Editing an antibody Fv against a C-deglycosylation enzyme beta subunit

The target was the beta subunit of a bacterial C-deglycosylation enzyme.

Target sequence: MFDNYVFSENSCKNVLNKDGKIDGFQMKTLITYYRGVPVSMVHDVRVEVDGVEVPRESIKFSPNGEDYFTLDEMETVTTYRWEYGEEATVFVEREGGLSKGEHDVKLTTVLRVAYIPVPFEGTRTRKVVIE

Starting antibody Fv, numbered sequentially along each chain: VH: QVQLQQSGPRLVRPSQTLSLTCAISGDSISGRNSMWSWIRQSPSRGLEWLGRTAVYFGGENDYAVSVKSRITVNPDTSRNQFTLQLNSVTPEDTALYYCAREDMGPYAPIFDYWGQGTLVTVSS VL: QSALTQPASVSGSPGQSITISCTGTSSDVGRKNRATWYQQHPDKAPKVLLYYVSKRASGVSSRFSGSKSGNTASLTISGLQAEDQADYHCSSRTSDDLDVFGGGTKLTVL

A model of the two together, with the target as the first chain:
Amino acid sequence: MFDNYVFSENSCKNVLNKDGKIDGFQMKTLITYYRGVPVSMVHDVRVEVDGVEVPRESIKFSPNGEDYFTLDEMETVTTYRWEYGEEATVFVEREGGLSKGEHDVKLTTVLRVAYIPVPFEGTRTRKVVIE
Amino acid sequence: QVQLQQSGPRLVRPSQTLSLTCAISGDSISGRNSMWSWIRQSPSRGLEWLGRTAVYFGGENDYAVSVKSRITVNPDTSRNQFTLQLNSVTPEDTALYYCAREDMGPYAPIFDYWGQGTLVTVSS
Amino acid sequence: QSALTQPASVSGSPGQSITISCTGTSSDVGRKNRATWYQQHPDKAPKVLLYYVSKRASGVSSRFSGSKSGNTASLTISGLQAEDQADYHCSSRTSDDLDVFGGGTKLTVL
Repeated sequence: MFDNYVFSENSCKNVLNKDGKIDGFQMKTLITYYRGVPVSMVHDVRVEVDGVEVPRESIKFSPNGEDYFTLDEMETVTTYRWEYGEEATVFVEREGGLSKGEHDVKLTTVLRVAYIPVPFEGTRTRKVVIE
Repeated sequence: QVQLQQSGPRLVRPSQTLSLTCAISGDSISGRNSMWSWIRQSPSRGLEWLGRTAVYFGGENDYAVSVKSRITVNPDTSRNQFTLQLNSVTPEDTALYYCAREDMGPYAPIFDYWGQGTLVTVSS
Repeated sequence: QSALTQPASVSGSPGQSITISCTGTSSDVGRKNRATWYQQHPDKAPKVLLYYVSKRASGVSSRFSGSKSGNTASLTISGLQAEDQADYHCSSRTSDDLDVFGGGTKLTVL
């Protein structure tokens, strides 16, 4: 069941900015379709931490771990692809990231392939330990 | 328990069409978690993936470049089976043909269940 | 001529370790985590050993391990046993979402 692969095991961690301060957290995701798609076909990304959904504007998506897009920007991103079997990064901007201790983190991704009317949604919750 | 049962003729003459059928039990051809492929094996080329159908997703089939002009894979959801049709065969198409289930994961495909194999000879 | 290159044969003695290579291109094996290995005994269909380069399929012994460097994936069998005598096939998925196989390697246990 590919819902088990939406949220890569052991991938959730706080992220340091260039000043050495934690400015968010990230996790890895694999595509919920049988082939790669342009980023513009990633219709939605949602993240919940301990049952509370993070602000949509705090989420950035990167198909390659280098080029990051806000969810609003993604609709027009046709030249970058999220390839089958390759991890994409979901980054959540949050001053201080996740607090020390255990969290339940839920990741949902939604694909809408241009001429197929049914979206392909995947969701997975994992226990994350921040040390 | 998933089983794939193959049927079809074992001798085909050159220039004719090779047709094989794979009947599925213990799983649905139209399920979200699987794609369905034909793979052949010969001493000179080893295993060779030919093509697949992914019924649930509704997209076009994928075919190996070497056979793309001659191959069709057809699902039949009412009978829970899929067929291989390979046109204009030559003796180079002589091989042991397998149907296989590809377990849908986010990684490279895993062919986890295989049919019993059908040795097809192409000769006069 | 298979899409991926494997040695035609490899041999080893019981208890030894052997490694089978599978070389492709930057468009298949060289892409991240796109290697799968199958074991095939005579007159049987192939059976999955490893996928995603190094993940073992259910029930596969820890004696089987996998790695990748550049465009080459490797299957290592440690503590070689008589029942390991079989054909070994690698596969990958191209950037065009097509599947490709190696030519296969016959392992003989002496």

All structures and outcomes were computed rather than measured, with edits judged by comparing predicted interfaces.

The first variant changed light-chain arginine 93 to aspartate, in CDR-L3, and scored below the starting design. Arginine had hydrogen-bonded to the backbone of target Tyr34 and rested against target Tyr84. The variant could not be placed reliably, but a short, acidic side chain probably could do neither job. The start remained the working design.

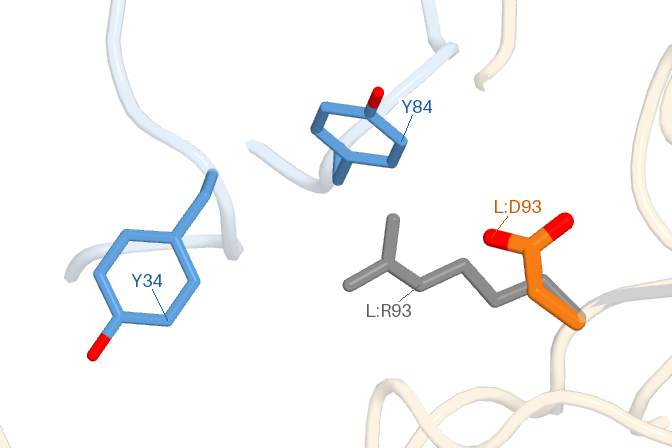
Light-chain arginine 93 to aspartate, overlaid on the earlier pose, with the old side chain gray, the new one orange, and target Tyr34 and Tyr84 blue. In every panel, a dashed line is a polar contact in that particular model; some don't hold up in repeat predictions, and the text doesn't count them.

Pairing heavy-chain glycine 59 to leucine, in CDR-H2, with light-chain aspartate 97 to tyrosine, in CDR-L3, scored about level with the working design. Where glycine had only grazed target Tyr34, leucine packed against target Tyr33, Tyr34 and Ile116. The new tyrosine kept aspartate's contact with target Arg35 and hydrogen-bonded to target Glu83 and the Gly36 backbone. Losses elsewhere, including heavy-chain Ala54's contact with target Tyr34, may have offset these gains. Neither edit was kept.

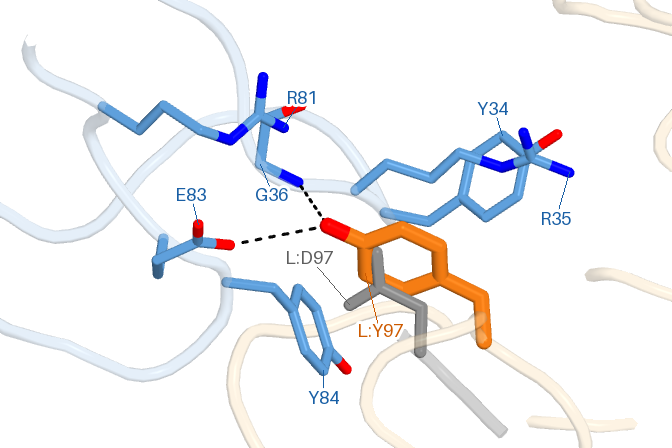
Light-chain aspartate 97 to tyrosine, near target Arg35, Gly36 and Glu83.

Changing heavy-chain methionine 35 to aspartate, in CDR-H1, scored far below the working design and was dropped. Methionine had lain against target Tyr34, and no dependable pose emerged with aspartate. Burying a charge beside that aromatic ring was probably costly.

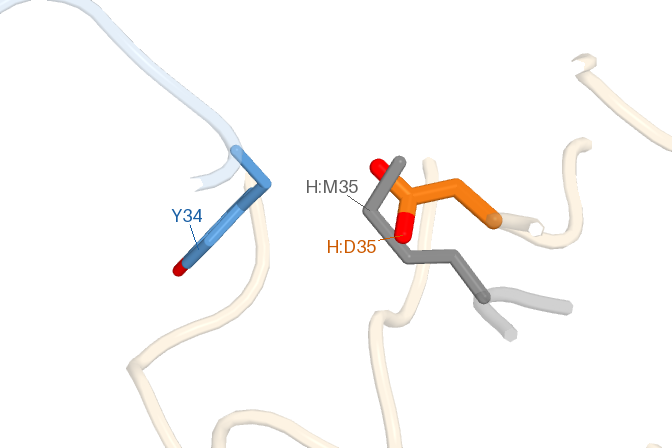
Heavy-chain methionine 35 to aspartate, with target Tyr34.

A variant combining heavy-chain asparagine 33 to isoleucine, in CDR-H1, with heavy-chain tyrosine 107 to tryptophan, in CDR-H3, scored much like the working design. Isoleucine traded asparagine's contact with target Met1 for target Phe2, while the larger tryptophan ring retained target Tyr5 and also reached target Leu30 and Gly85. However, hydrogen bonds to target Tyr84 and Glu121 disappeared, as did heavy-chain Tyr56's contact with target Phe120, perhaps cancelling the extra packing. The pair was set aside.

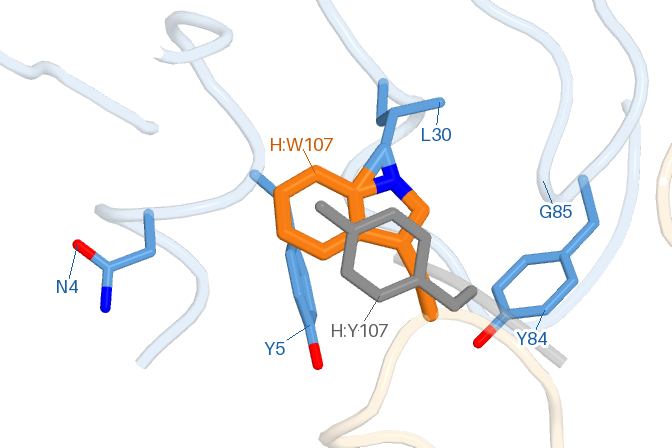
Heavy-chain tyrosine 107 to tryptophan, near target Tyr5, Leu30 and Gly85.

Editing heavy-chain glutamate 60 to phenylalanine, in CDR-H2, scored far below the working design, so glutamate stayed. It had only brushed target Tyr34 and Arg35, and the variant's pose was uncertain, so the contacts did not explain so large a fall.

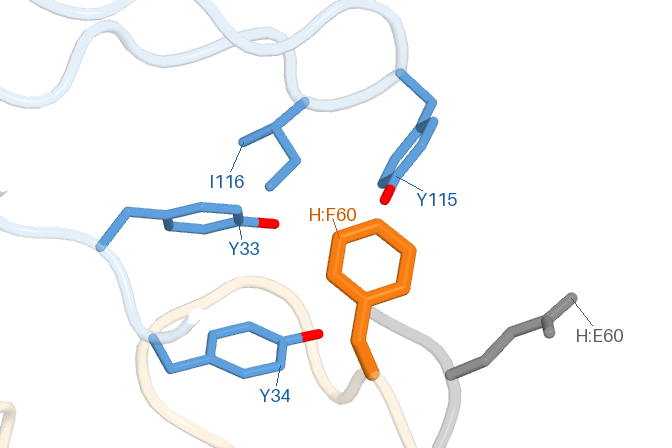
Heavy-chain glutamate 60 to phenylalanine, with target Tyr33, Tyr34, Tyr115 and Ile116.

Together, heavy-chain glycine 105 to tyrosine, in CDR-H3, and light-chain arginine 31 to tyrosine, in CDR-L1, scored above the working design and were carried forward. Glycine had offered a backbone hydrogen bond to target Tyr84. Its replacement laid a ring against target Phe2 and Tyr5, while the backbone of heavy-chain Met104 took over that bond. Light-chain position 31 exchanged a salt bridge with target Glu86 for a hydrogen bond to target Glu83. Added aromatic packing may have helped, but neither edit was tested alone.

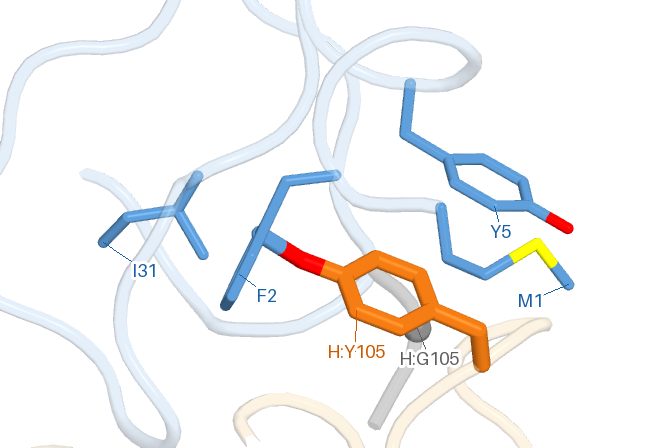
Heavy-chain glycine 105 to tyrosine, near target Phe2 and Tyr5.

Next, light-chain lysine 32 to threonine, in CDR-L1, scored below the new working design and was discarded. Lysine had lain along target Glu83 and Glu86, whereas threonine scarcely reached the latter. Light-chain Asp97 also lost a salt bridge with target Arg35. A long, positive side chain probably suited the two glutamates better than a short, neutral one.

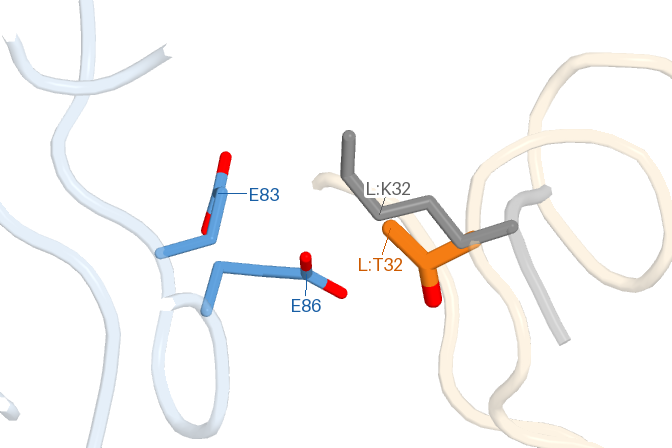
Light-chain lysine 32 to threonine, with target Glu83 and Glu86.

Changing heavy-chain methionine 35 to leucine scored above the working design and was kept. Both side chains packed against target Tyr34, so the contacts alone did not explain the gain. Leucine is less flexible and may have fitted more readily, while preserving the nonpolar character that aspartate had lacked.

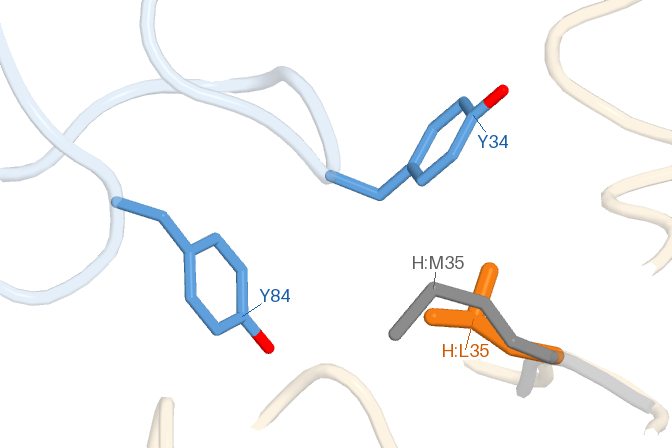
Heavy-chain methionine 35 to leucine, with target Tyr34 and Tyr84.

A variant joining heavy-chain leucine 35 to tyrosine with heavy-chain tyrosine 105 to tryptophan scored far below the working design and went no further. Heavy-chain Tyr35 still met target Tyr34, but tryptophan gave up the packing against target Phe2 and Tyr5 and made a backbone hydrogen bond to target Tyr84. Nearby, heavy-chain Tyr107 lost its hold on target Tyr5 and Ile31. The added bulk may have displaced CDR-H3, though either edit could have been responsible.

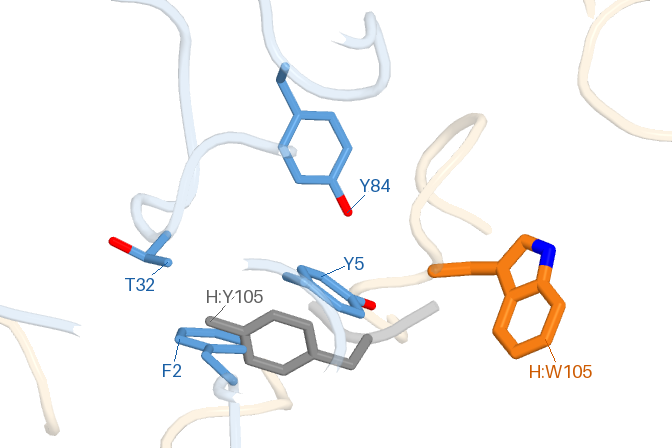
Heavy-chain tyrosine 105 to tryptophan, near target Phe2, Tyr5 and Tyr84.

The edit of heavy-chain aspartate 103 to tyrosine, in CDR-H3, scored above the working design and was adopted. Aspartate had only skimmed target Tyr84, and tyrosine made no consistent target contact, so the effect was probably indirect, perhaps through removing a charge or reshaping the loop. Heavy-chain Pro109 now met target Tyr84, the backbone bond to that residue passed from heavy-chain Met104 to heavy-chain Tyr105, and heavy-chain Arg32 regained its bond to the backbone of target Glu121. Some packing against target Tyr33 and Tyr34 was lost.

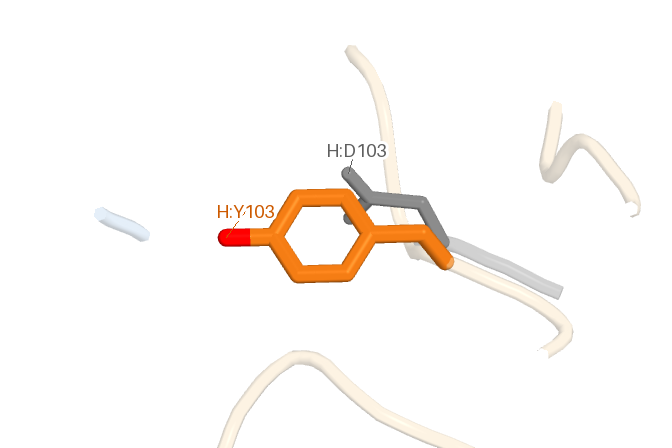
Heavy-chain aspartate 103 to tyrosine, with no target residue near enough to draw.

In the same loop, heavy-chain proline 109 to isoleucine scored above the working design and became part of it. Proline had contacted only target Tyr84, while isoleucine reached target Tyr34 as well. Its branched, nonpolar side chain plausibly filled the space between those rings, outweighing the loss of the salt bridge from light-chain Asp97 to target Arg35.

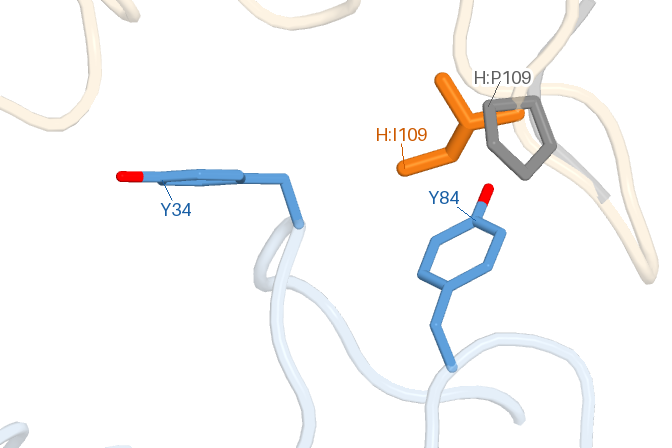
Heavy-chain proline 109 to isoleucine, with target Tyr34 and Tyr84.

Combining heavy-chain glycine 59 to glutamate with heavy-chain tyrosine 107 to glycine scored below the working design, and both edits were dropped. Glutamate turned a glancing contact with target Ile116 into packing against target Tyr33, Tyr34 and Ile116, with a hydrogen bond to the first. Removing the tyrosine, however, sacrificed packing against target Leu30 and a hydrogen bond to target Glu87, leaving only faint contacts. That loss may have dominated, but the edits were not separated.

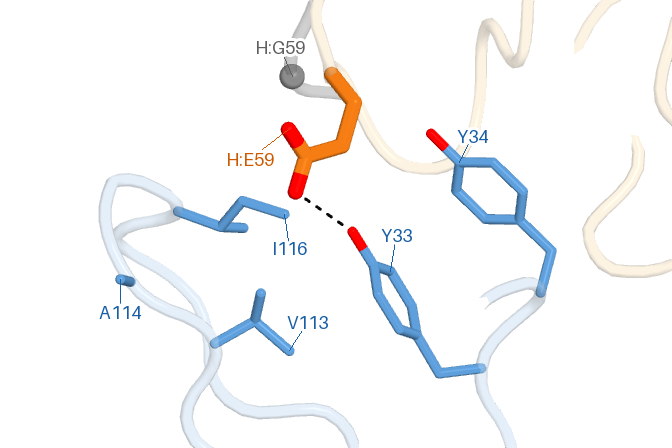
Heavy-chain glycine 59 to glutamate, near target Tyr33, Tyr34 and Ile116.

With heavy-chain tyrosine 103 to arginine and heavy-chain tyrosine 105 to isoleucine, the next variant scored about even with the working design, which stayed unchanged. Arginine, like the tyrosine before it, had no lasting target contact. Isoleucine kept the backbone hydrogen bond to target Tyr84 and added another to target Tyr5, while heavy-chain Met104 lost touch with target Phe2. Neither position seemed to require an aromatic ring in this setting.

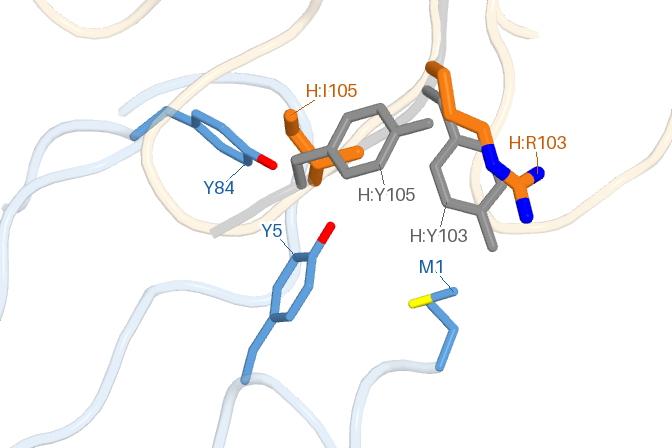
Heavy-chain tyrosine 105 to isoleucine and tyrosine 103 to arginine, with target Met1, Tyr5 and Tyr84.

Changing heavy-chain phenylalanine 57 to tyrosine, in CDR-H2, scored about the same as the working design and was not retained. The ring still sat against target Tyr33, Tyr34 and Phe120 but no longer met target Phe2. The added hydroxyl appeared to be tolerated without benefit.

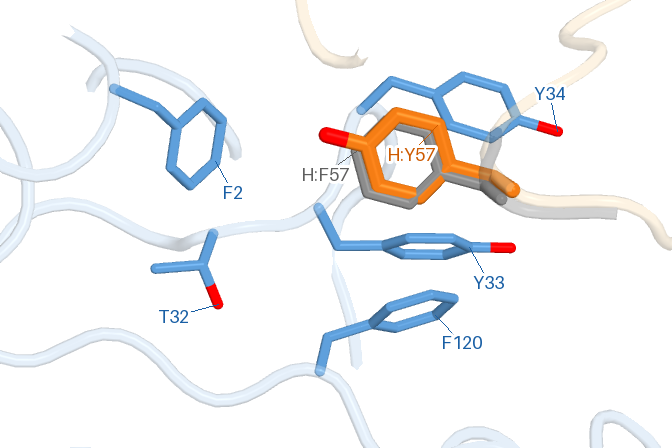
Heavy-chain phenylalanine 57 to tyrosine, near target Phe2, Tyr33, Tyr34 and Phe120.

The best design overall carried heavy-chain Leu35, Tyr103, Tyr105 and Ile109 together with light-chain Tyr31. It scored far above the start, and its interface was predicted with confidence.

Final sequence: VH: QVQLQQSGPRLVRPSQTLSLTCAISGDSISGRNSLWSWIRQSPSRGLEWLGRTAVYFGGENDYAVSVKSRITVNPDTSRNQFTLQLNSVTPEDTALYYCAREYMYPYAIIFDYWGQGTLVTVSS VL: QSALTQPASVSGSPGQSITISCTGTSSDVGYKNRATWYQQHPDKAPKVLLYYVSKRASGVSSRFSGSKSGNTASLTISGLQAEDQADYHCSSRTSDDLDVFGGGTKLTVL

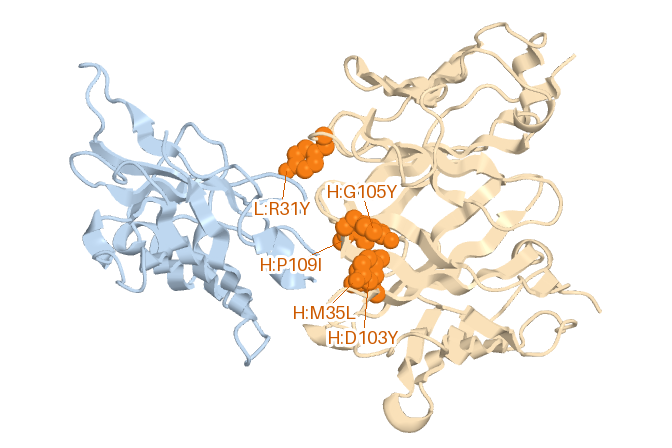
The whole final complex, with the target pale blue, the binder pale orange, and side chains that differ from the start as orange spheres.

Against this target, the predictions favored nonpolar packing around an aromatic patch formed by its Phe2, Tyr33, Tyr34, Tyr84 and Phe120. Heavy-chain positions 35, 104 and 109 served that patch with medium-sized hydrophobic side chains, and heavy-chain positions 56 and 57 with rings. Heavy-chain position 107 appeared to prefer an aromatic residue near target Leu30, whereas heavy-chain positions 103 and 105 seemed more permissive, although aspartate at 103 was less favored.

Around this core, the predictions favored polar partners: light-chain Tyr31, Lys32 and Arg34 by target Glu83 and Glu86, light-chain Arg93 at the backbone of target Tyr34, heavy-chain Arg32 opposite target Asp3, and heavy-chain Asp62 opposite target Arg35. They argued against aspartate at heavy-chain 35 or light-chain 93, phenylalanine at heavy-chain 60, threonine at light-chain 32, and enlarging heavy-chain 35 and 105 together. New contacts at an edited position often brought no predicted gain when others were lost elsewhere.